Side-chain replacements in a minibinder against a Bacteroides DUF1871 family protein

The target is a DUF1871 family protein from Bacteroides, or possibly one domain of it: MIKNEVITEIRTILIKDWDPLGIGANLNLGDEYDGYIGSIIHILMYSPSIESIISLLKKIEDEDMGIENTNTKYLYPIATKLMKIGEKFHI

The starting design is an 88-residue minibinder: MPLAGAENLSPEEIEELRREAERLLANVPGVSPEEIERFVEEQSRRFPGDEELQDLFRKAREARRKGDIKLMKHLFRLFARVILKELQ

In silico complex, binder last:
């Protein structure tokens, strides 16, 4: 069972730290990244690694949003925060 | 949050705007980039005080200028989504 606090903390990281569309200040779009939370939780539950999270985020940027990034170093602190959520809540 | 400027629309105009926004969101990939751009340019002029819509419009135009058409379409669709949420 995943607590609502886990979902809220992941949403905040996606909006405040990742935010590849630059829309985090838009009050009507605060749930835009919610569709990805389940995939992140799945990684945290079954194959937790920094590299798996970075691969997921890069795939979303490239395939869903059309954002082409050749350097993924900026994703490491984001993936680190997400891994810490998994540890904090014993996922 | 209500759509800034919607108080100047009749109920019929609000329903037309809702229907058009819903049509654009529902008919992917059948809506041309030109049709999406026409819609968002019109609403941007109609609602110049809505900073959320203006920010999306500016980002989508920059994406088009750079040739990032997929990103441009994504941002224009978010524009329509904001319209629908603000009309609620």
């Amino acid at each position: 069972m995943i607590k609502n606090e886990v979902i809220t903390e992941i949403r905040t990281i996606l909006i405040k730290d990742w935010d590849p569309l630059g829309i985090g200040a838009n009050l009507n779009l605060g749930d835009e990244y919610d569709g990805y939370i389940g995939s992140i939780i799945h990684i945290l539950m079954y194959s937790p690694s920094i590299e798996s999270i970075i691969s997921l985020l890069k795939k979303i940027e490239d395939e869903d949003m059309g954002i082409e990034n050749t350097n993924t170093k900026y994703l490491y602190p984001i993936a680190t925060k997400l891994m810490k959520i998994g540890e904090k809540f014993h996922i | 949050m209500p759509l800034a400027g919607a108080e100047n629309l009749s109920p019929e105009e609000i329903e037309e705007l809702r229907r058009e926004a819903e049509r654009l969101l529902a008919n992917v990939p059948g809506v041309s980039p030109e049709e999406i751009e026409r819609f968002v340019e019109e609403q941007s002029r109609r609602f110049p005080g809505d900073e959320e819509l203006q920010d999306l419009f500016r980002k989508a135009r920059e994406a088009r200028r750079k040739g990032d058409i997929k990103l441009m379409k994504h941002l224009f669709r978010l524009f329509a989504r904001v319209i629908l949420k603000e009309l609620q």

The site centres on two target loops, L21 to D31 and G66 to I67, plus nearby helical residues including E32, D64 and M65. It mixes hydrophobic side chains with acidic groups and exposed backbone, and the binder meets it with helices 3 and 4. All structures and outcomes here come from computation, with nothing measured in an assay. Each variant is built on the running best, initially the starting design.

The first variant combines K59L and L75V. Binder K59, in helix 3, rests against target G22 and hydrogen bonds to its backbone, while binder L75, in helix 4, has no consistent target contact. We'd expect binding to be weaker than the running best's. The variant cannot be placed reliably on the target. Losing the lysine's hydrogen bond may matter, but this pair alone doesn't separate the replacements.

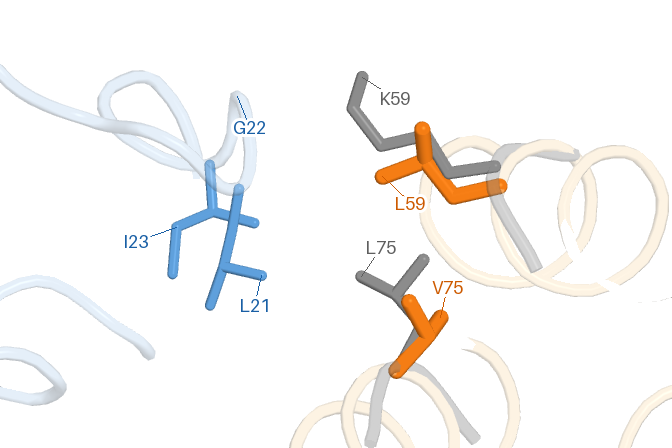
The K59L, L75V variant laid onto the earlier design's pose near target L21, G22 and I23, with old side chains gray, new ones orange and target residues blue. In every panel, a dashed line is a polar contact in that particular model; the text counts only contacts that most of the models share.

L56M changes the binder's helix 3 leucine that lies against target L29. As a result, predicted affinity decreases. No dependable bound arrangement emerges. Methionine is also hydrophobic, so leucine's compact, branched shape may be what suits this spot.

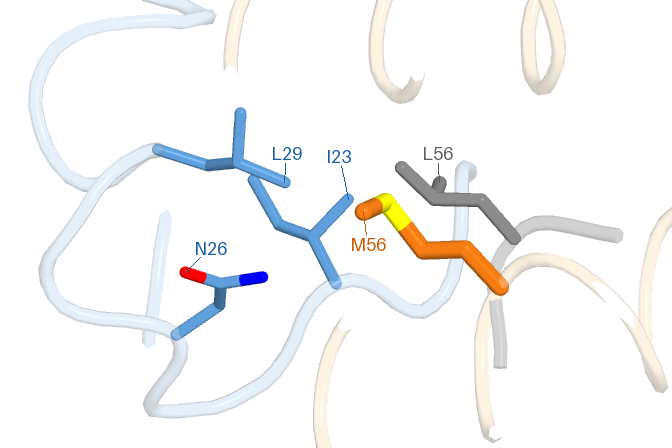
L56M with target I23, N26 and L29.

Next come M1I and K59R. Binder M1 only grazes target L27 and N28, and K59 is the lysine on target G22. The predicted verdict is destabilizing for binding. With the placement uncertain, there are no new contacts to read. Arginine keeps the positive charge, but its broader tip may fit less well, and M1I could also contribute.

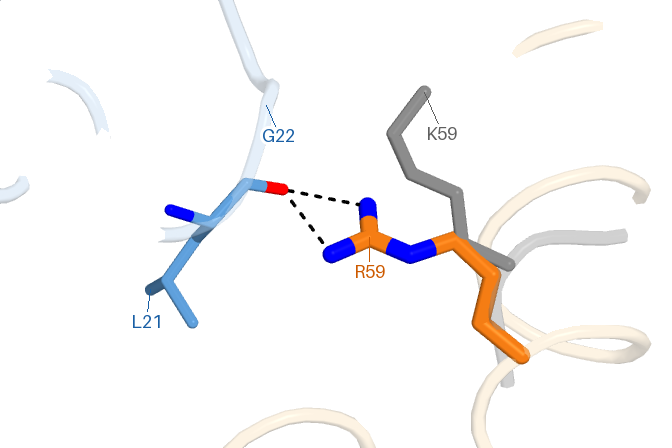
K59R with target L21 and G22.

K59L on its own again replaces the side chain that hydrogen bonds to target G22. We'd expect this variant to bind more weakly than the running best. Its bound geometry is unresolved, but K59L evidently costs something without L75V. Leucine's side chain cannot donate a hydrogen bond, and lysine's reach and slender shape may count too.

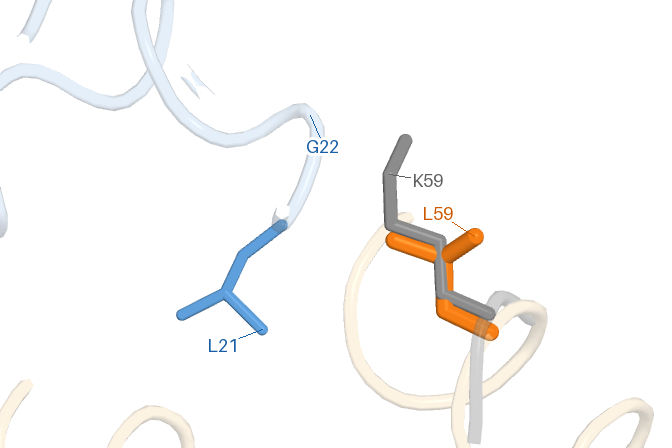
K59L laid onto the earlier design's pose, with target L21 and G22.

D55H replaces a binder aspartate in helix 3 that just brushes target G22. With this change, modelled affinity falls. The prediction settles on no clear complex, and such a marginal original contact doesn't explain the loss.

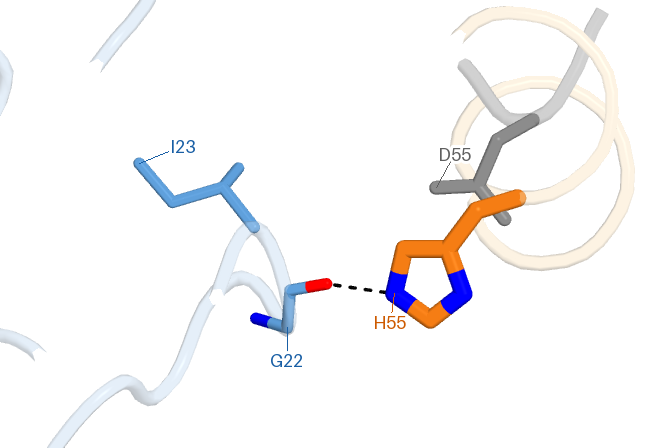
D55H with target G22 and I23.

L78A shortens the binder's helix 4 leucine that nestles among target I23, L29 and E32. The change is computed to destabilize binding. No trustworthy placement results. Alanine probably leaves a gap where leucine covers the target's hydrophobic side chains.

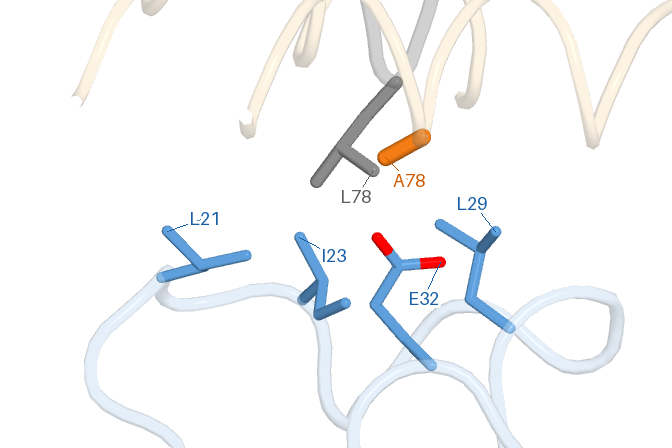
L78A with target L21, I23, L29 and E32.

L56K puts a charged residue where the binder's leucine meets target L29. Here we'd expect weaker binding than the running best's. The docking is again uncertain. Lysine is a poor partner for a nonpolar side chain, though the methionine result suggests that losing leucine's shape is part of the cost.

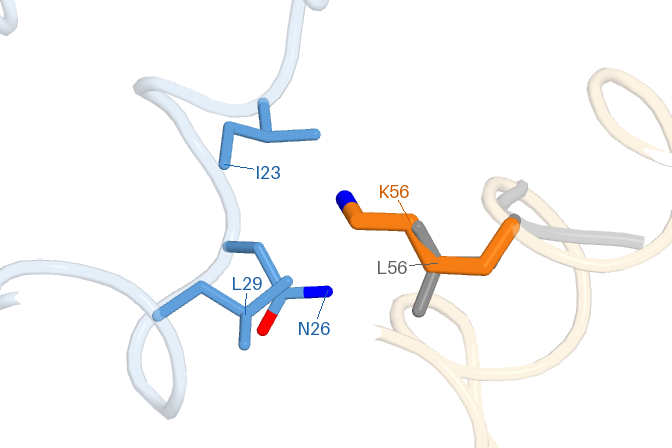
L56K laid onto the earlier design's pose, with target I23, N26 and L29.

H74Y changes a binder histidine in helix 4 that sits against target L21 and M65 and hydrogen bonds to target E32 and the backbone of D64. As a result, predicted affinity increases greatly, and this variant becomes the running best. The tyrosine keeps the contacts with L21 and M65 and the bond to E32. It also presses against target E32 and D64, and trades the backbone bond for one to target Y36. Elsewhere, binder K70 gains contact with target M65, while binder R81 loses its salt bridge to target D31. The likely advantage is a larger ring that fills the space better, tipped with a hydroxyl that still serves the polar groups there.

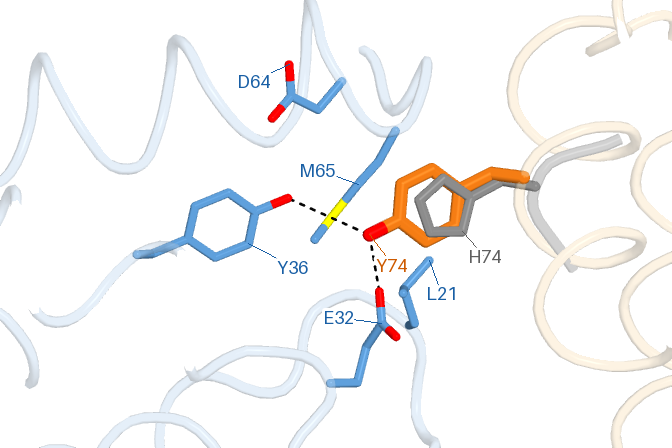
H74Y with target L21, E32, Y36, D64 and M65.

With H74Y carried forward, L56W enlarges the binder residue resting on target L29. The predicted verdict is strongly destabilizing for binding. The variant finds no well-defined position on the target, perhaps because the indole is too bulky. Methionine, lysine and tryptophan all fare worse here, which points to a preference for leucine's size and shape.

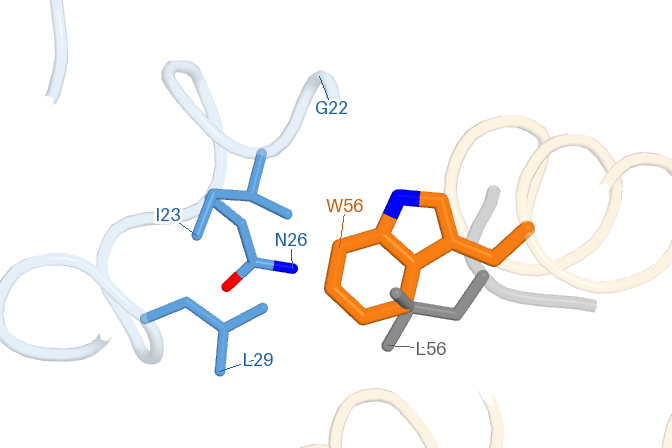
L56W with target G22, I23, N26 and L29.

K70R and L78F change helix 4 together. Binder K70 lies along target M65 and G66 and, in the running best, hydrogen bonds to the backbone of target E63. Binder L78 contacts target I23, L29 and E32. We'd expect binding to be far weaker than the running best's. The complex is too uncertain to assign contacts. If position 78 needs a medium-sized side chain, phenylalanine could crowd what alanine underfills, but the arginine may be responsible instead or as well.

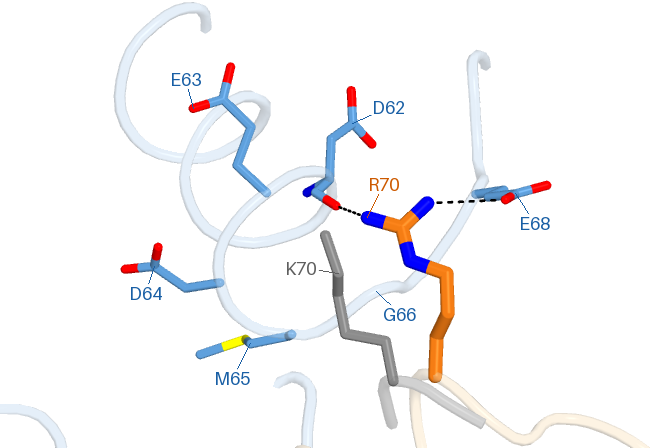
K70R with target residues including E63, D64, M65 and G66.

E52H replaces a binder glutamate in helix 3 that touches target N26 and L27 and hydrogen bonds to target N28 and the L27 backbone. Predicted affinity holds, and the running best is unchanged. Histidine retains only the N26 contact. Binder V82 also loses touch with target N28, and binder K85 loses its salt bridge to target D31. These interactions may add little net stability, as is common when water competes for polar groups.

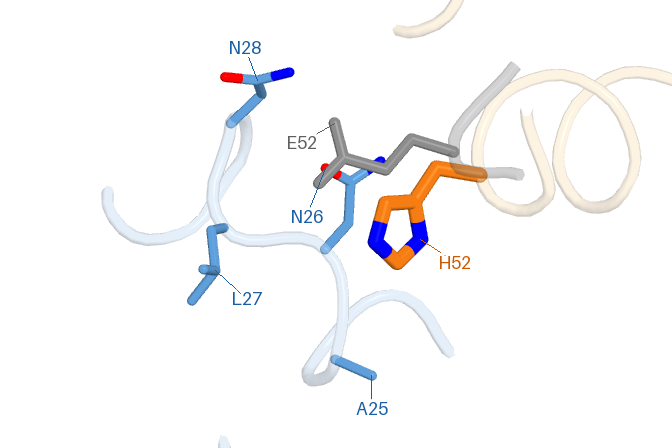
E52H with target A25, N26, L27 and N28.

E12G removes a side chain in the binder's helix 1 that has no lasting contact with the target. The change is computed to be neutral for binding and is not kept. Glycine makes no steady contact either. It can weaken a helix, but no such cost shows in this prediction.

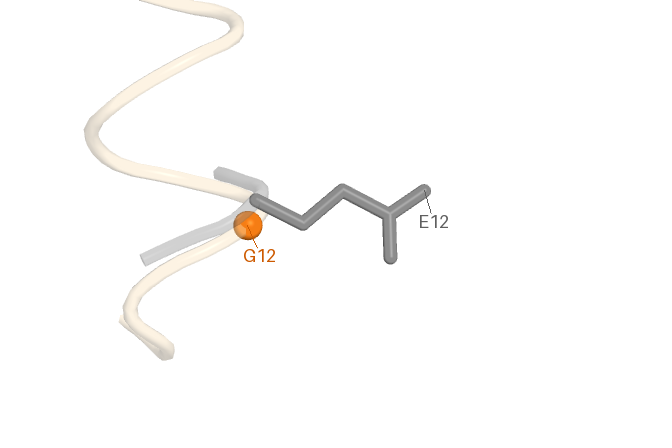
E12G, with no target residue close enough to be drawn.

D55Y comes paired with Y74A. Binder D55 only skims target G22, whereas binder Y74 lies against target L21, E32, D64 and M65 and hydrogen bonds to E32 and Y36. We'd expect binding on par with the running best's, so neither replacement is carried forward. The alanine reaches only target M65, but binder Y55 now lies across target I23, N26 and L29. The binder shifts, its E52 moving from target N26 and L27 to rest on N28 and L29, and its K70 reaching target I67. New aromatic packing plausibly offsets what is lost at 74, so the tie is no evidence that Y74 is dispensable. Histidine at 55 brought no such benefit, although it is a smaller ring and was tried in a different background.

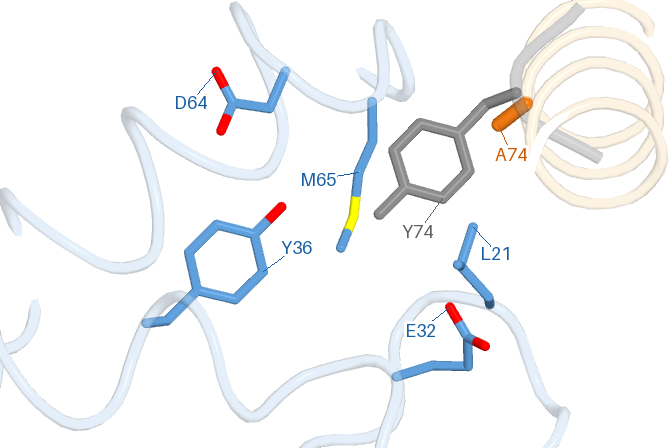
Y74A with target L21, E32, Y36, D64 and M65.

M1S and D68N alter two binder loop residues, neither in steady contact with the target in the running best. As a result of the pair, predicted affinity increases, and both join H74Y in the new running best. Binder N68 hydrogen bonds to the backbone of target G66, while binder S1 lightly brushes target N28. Asparagine can donate a hydrogen bond where a charged aspartate cannot, and it removes a negative charge near an acidic stretch of the target. That is a plausible explanation, but neither replacement is tested alone, so the credit stays with the pair.

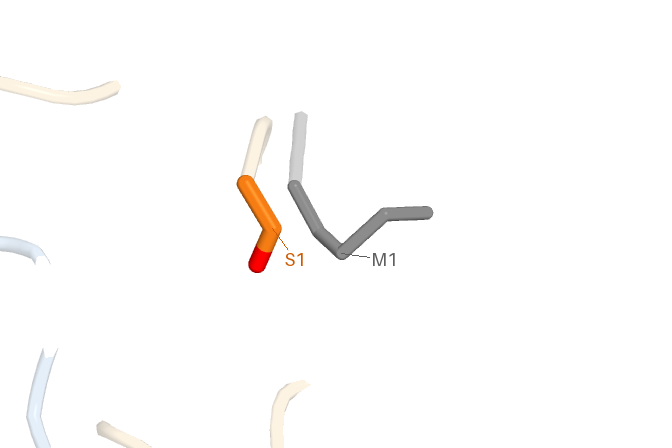
M1S, with no target residue close enough to be drawn.

E16R reverses a charge on the binder's helix 1, at a position without regular target contact. The predicted verdict is neutral for binding, and the running best stands. Arginine finds no steady partner, presumably because it is too far from the target's acidic groups.

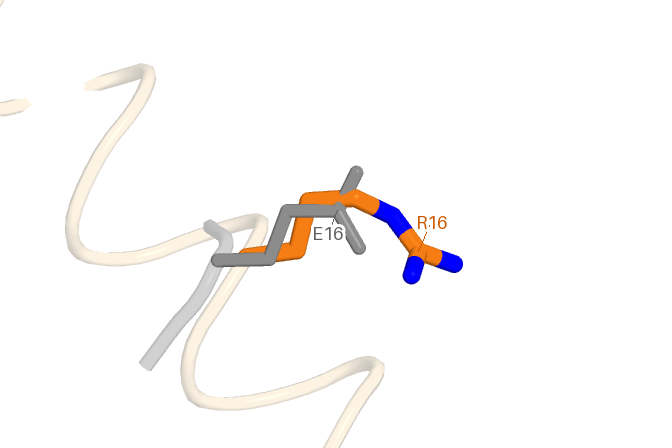
E16R, with no target residue near enough to be shown.

F57Y and V82T are made together. Binder F57, in helix 3, doesn't consistently touch the target, and binder V82, in helix 4, leans on target N28 and L29. We'd expect binding to match the running best's, and the pair is not kept. Binder Y57 stays out of the interface. The threonine keeps the N28 contact and hydrogen bonds to target N26 but gives up L29, which binder R81 now touches. This looks like an even exchange of nonpolar contact for polar contact.

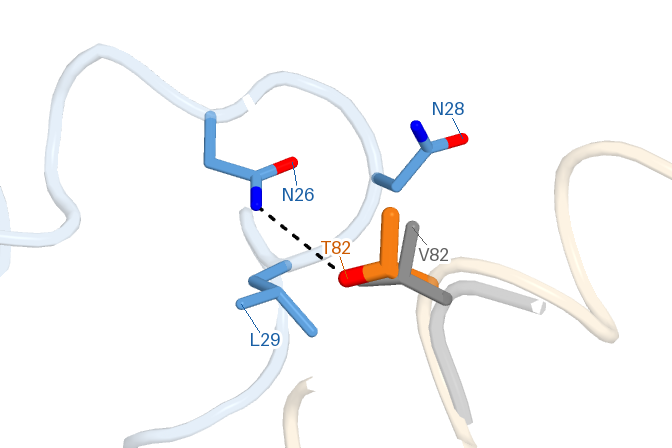
V82T, from the variant with F57Y, beside target N26, N28 and L29.

Another variant pairs E12G, away from the interface, with V82T, replacing the binder valine on target N28 and L29. Modelled affinity holds, leaving the running best in place. The threonine again touches target N28 and bonds to N26, and binder R81 again meets target L29. The same result with different companion replacements suggests that position 82 accepts either of these similarly shaped side chains.

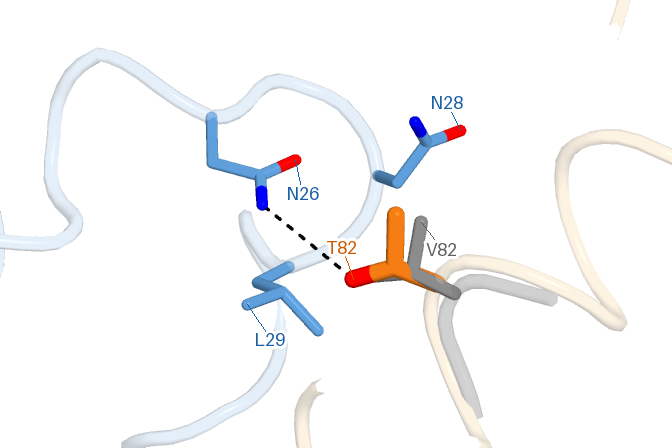
V82T, from the variant with E12G, beside target N26, N28 and L29.

The best design overall carries M1S, D68N and H74Y, has a confidently modelled interface, and is predicted to bind far better than the start: SPLAGAENLSPEEIEELRREAERLLANVPGVSPEEIERFVEEQSRRFPGDEELQDLFRKAREARRKGNIKLMKYLFRLFARVILKELQ

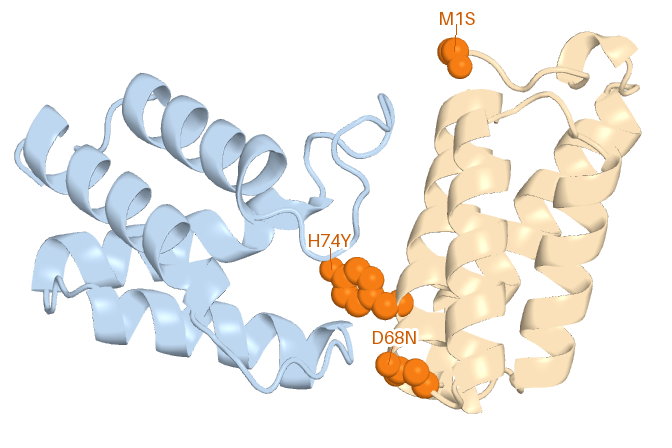
The whole final complex, with the target pale blue, the binder pale orange and the side chains that differ from the start as orange spheres.

Against this target, the predictions favor a binder whose helix 4 carries most of the interface. The clearest preference is tyrosine at binder position 74, with its ring against target L21, D64 and M65 and a hydrogen bond to target E32. Its bond to target Y36 does not persist in the final model. Leucines suit binder positions 56 and 78, both on target L29 and the latter also on I23, and lysine suits binder position 59 beside target G22. Around target E63 to I67, the favored binder offers K70, L71 and a backbone hydrogen bond from N68, whose benefit is seen only together with M1S.

There is more predicted latitude near target N26 and N28, where the binder can have glutamate or histidine at 52 and valine or threonine at 82, and at binder positions 12 and 16, away from the site. The predictions argue against methionine, lysine or tryptophan at 56, alanine at 78, leucine at 59 and histidine at 55, as well as the pairs M1I with K59R and K70R with L78F. At the hydrophobic contacts, they appear to reward a close fit more than added bulk.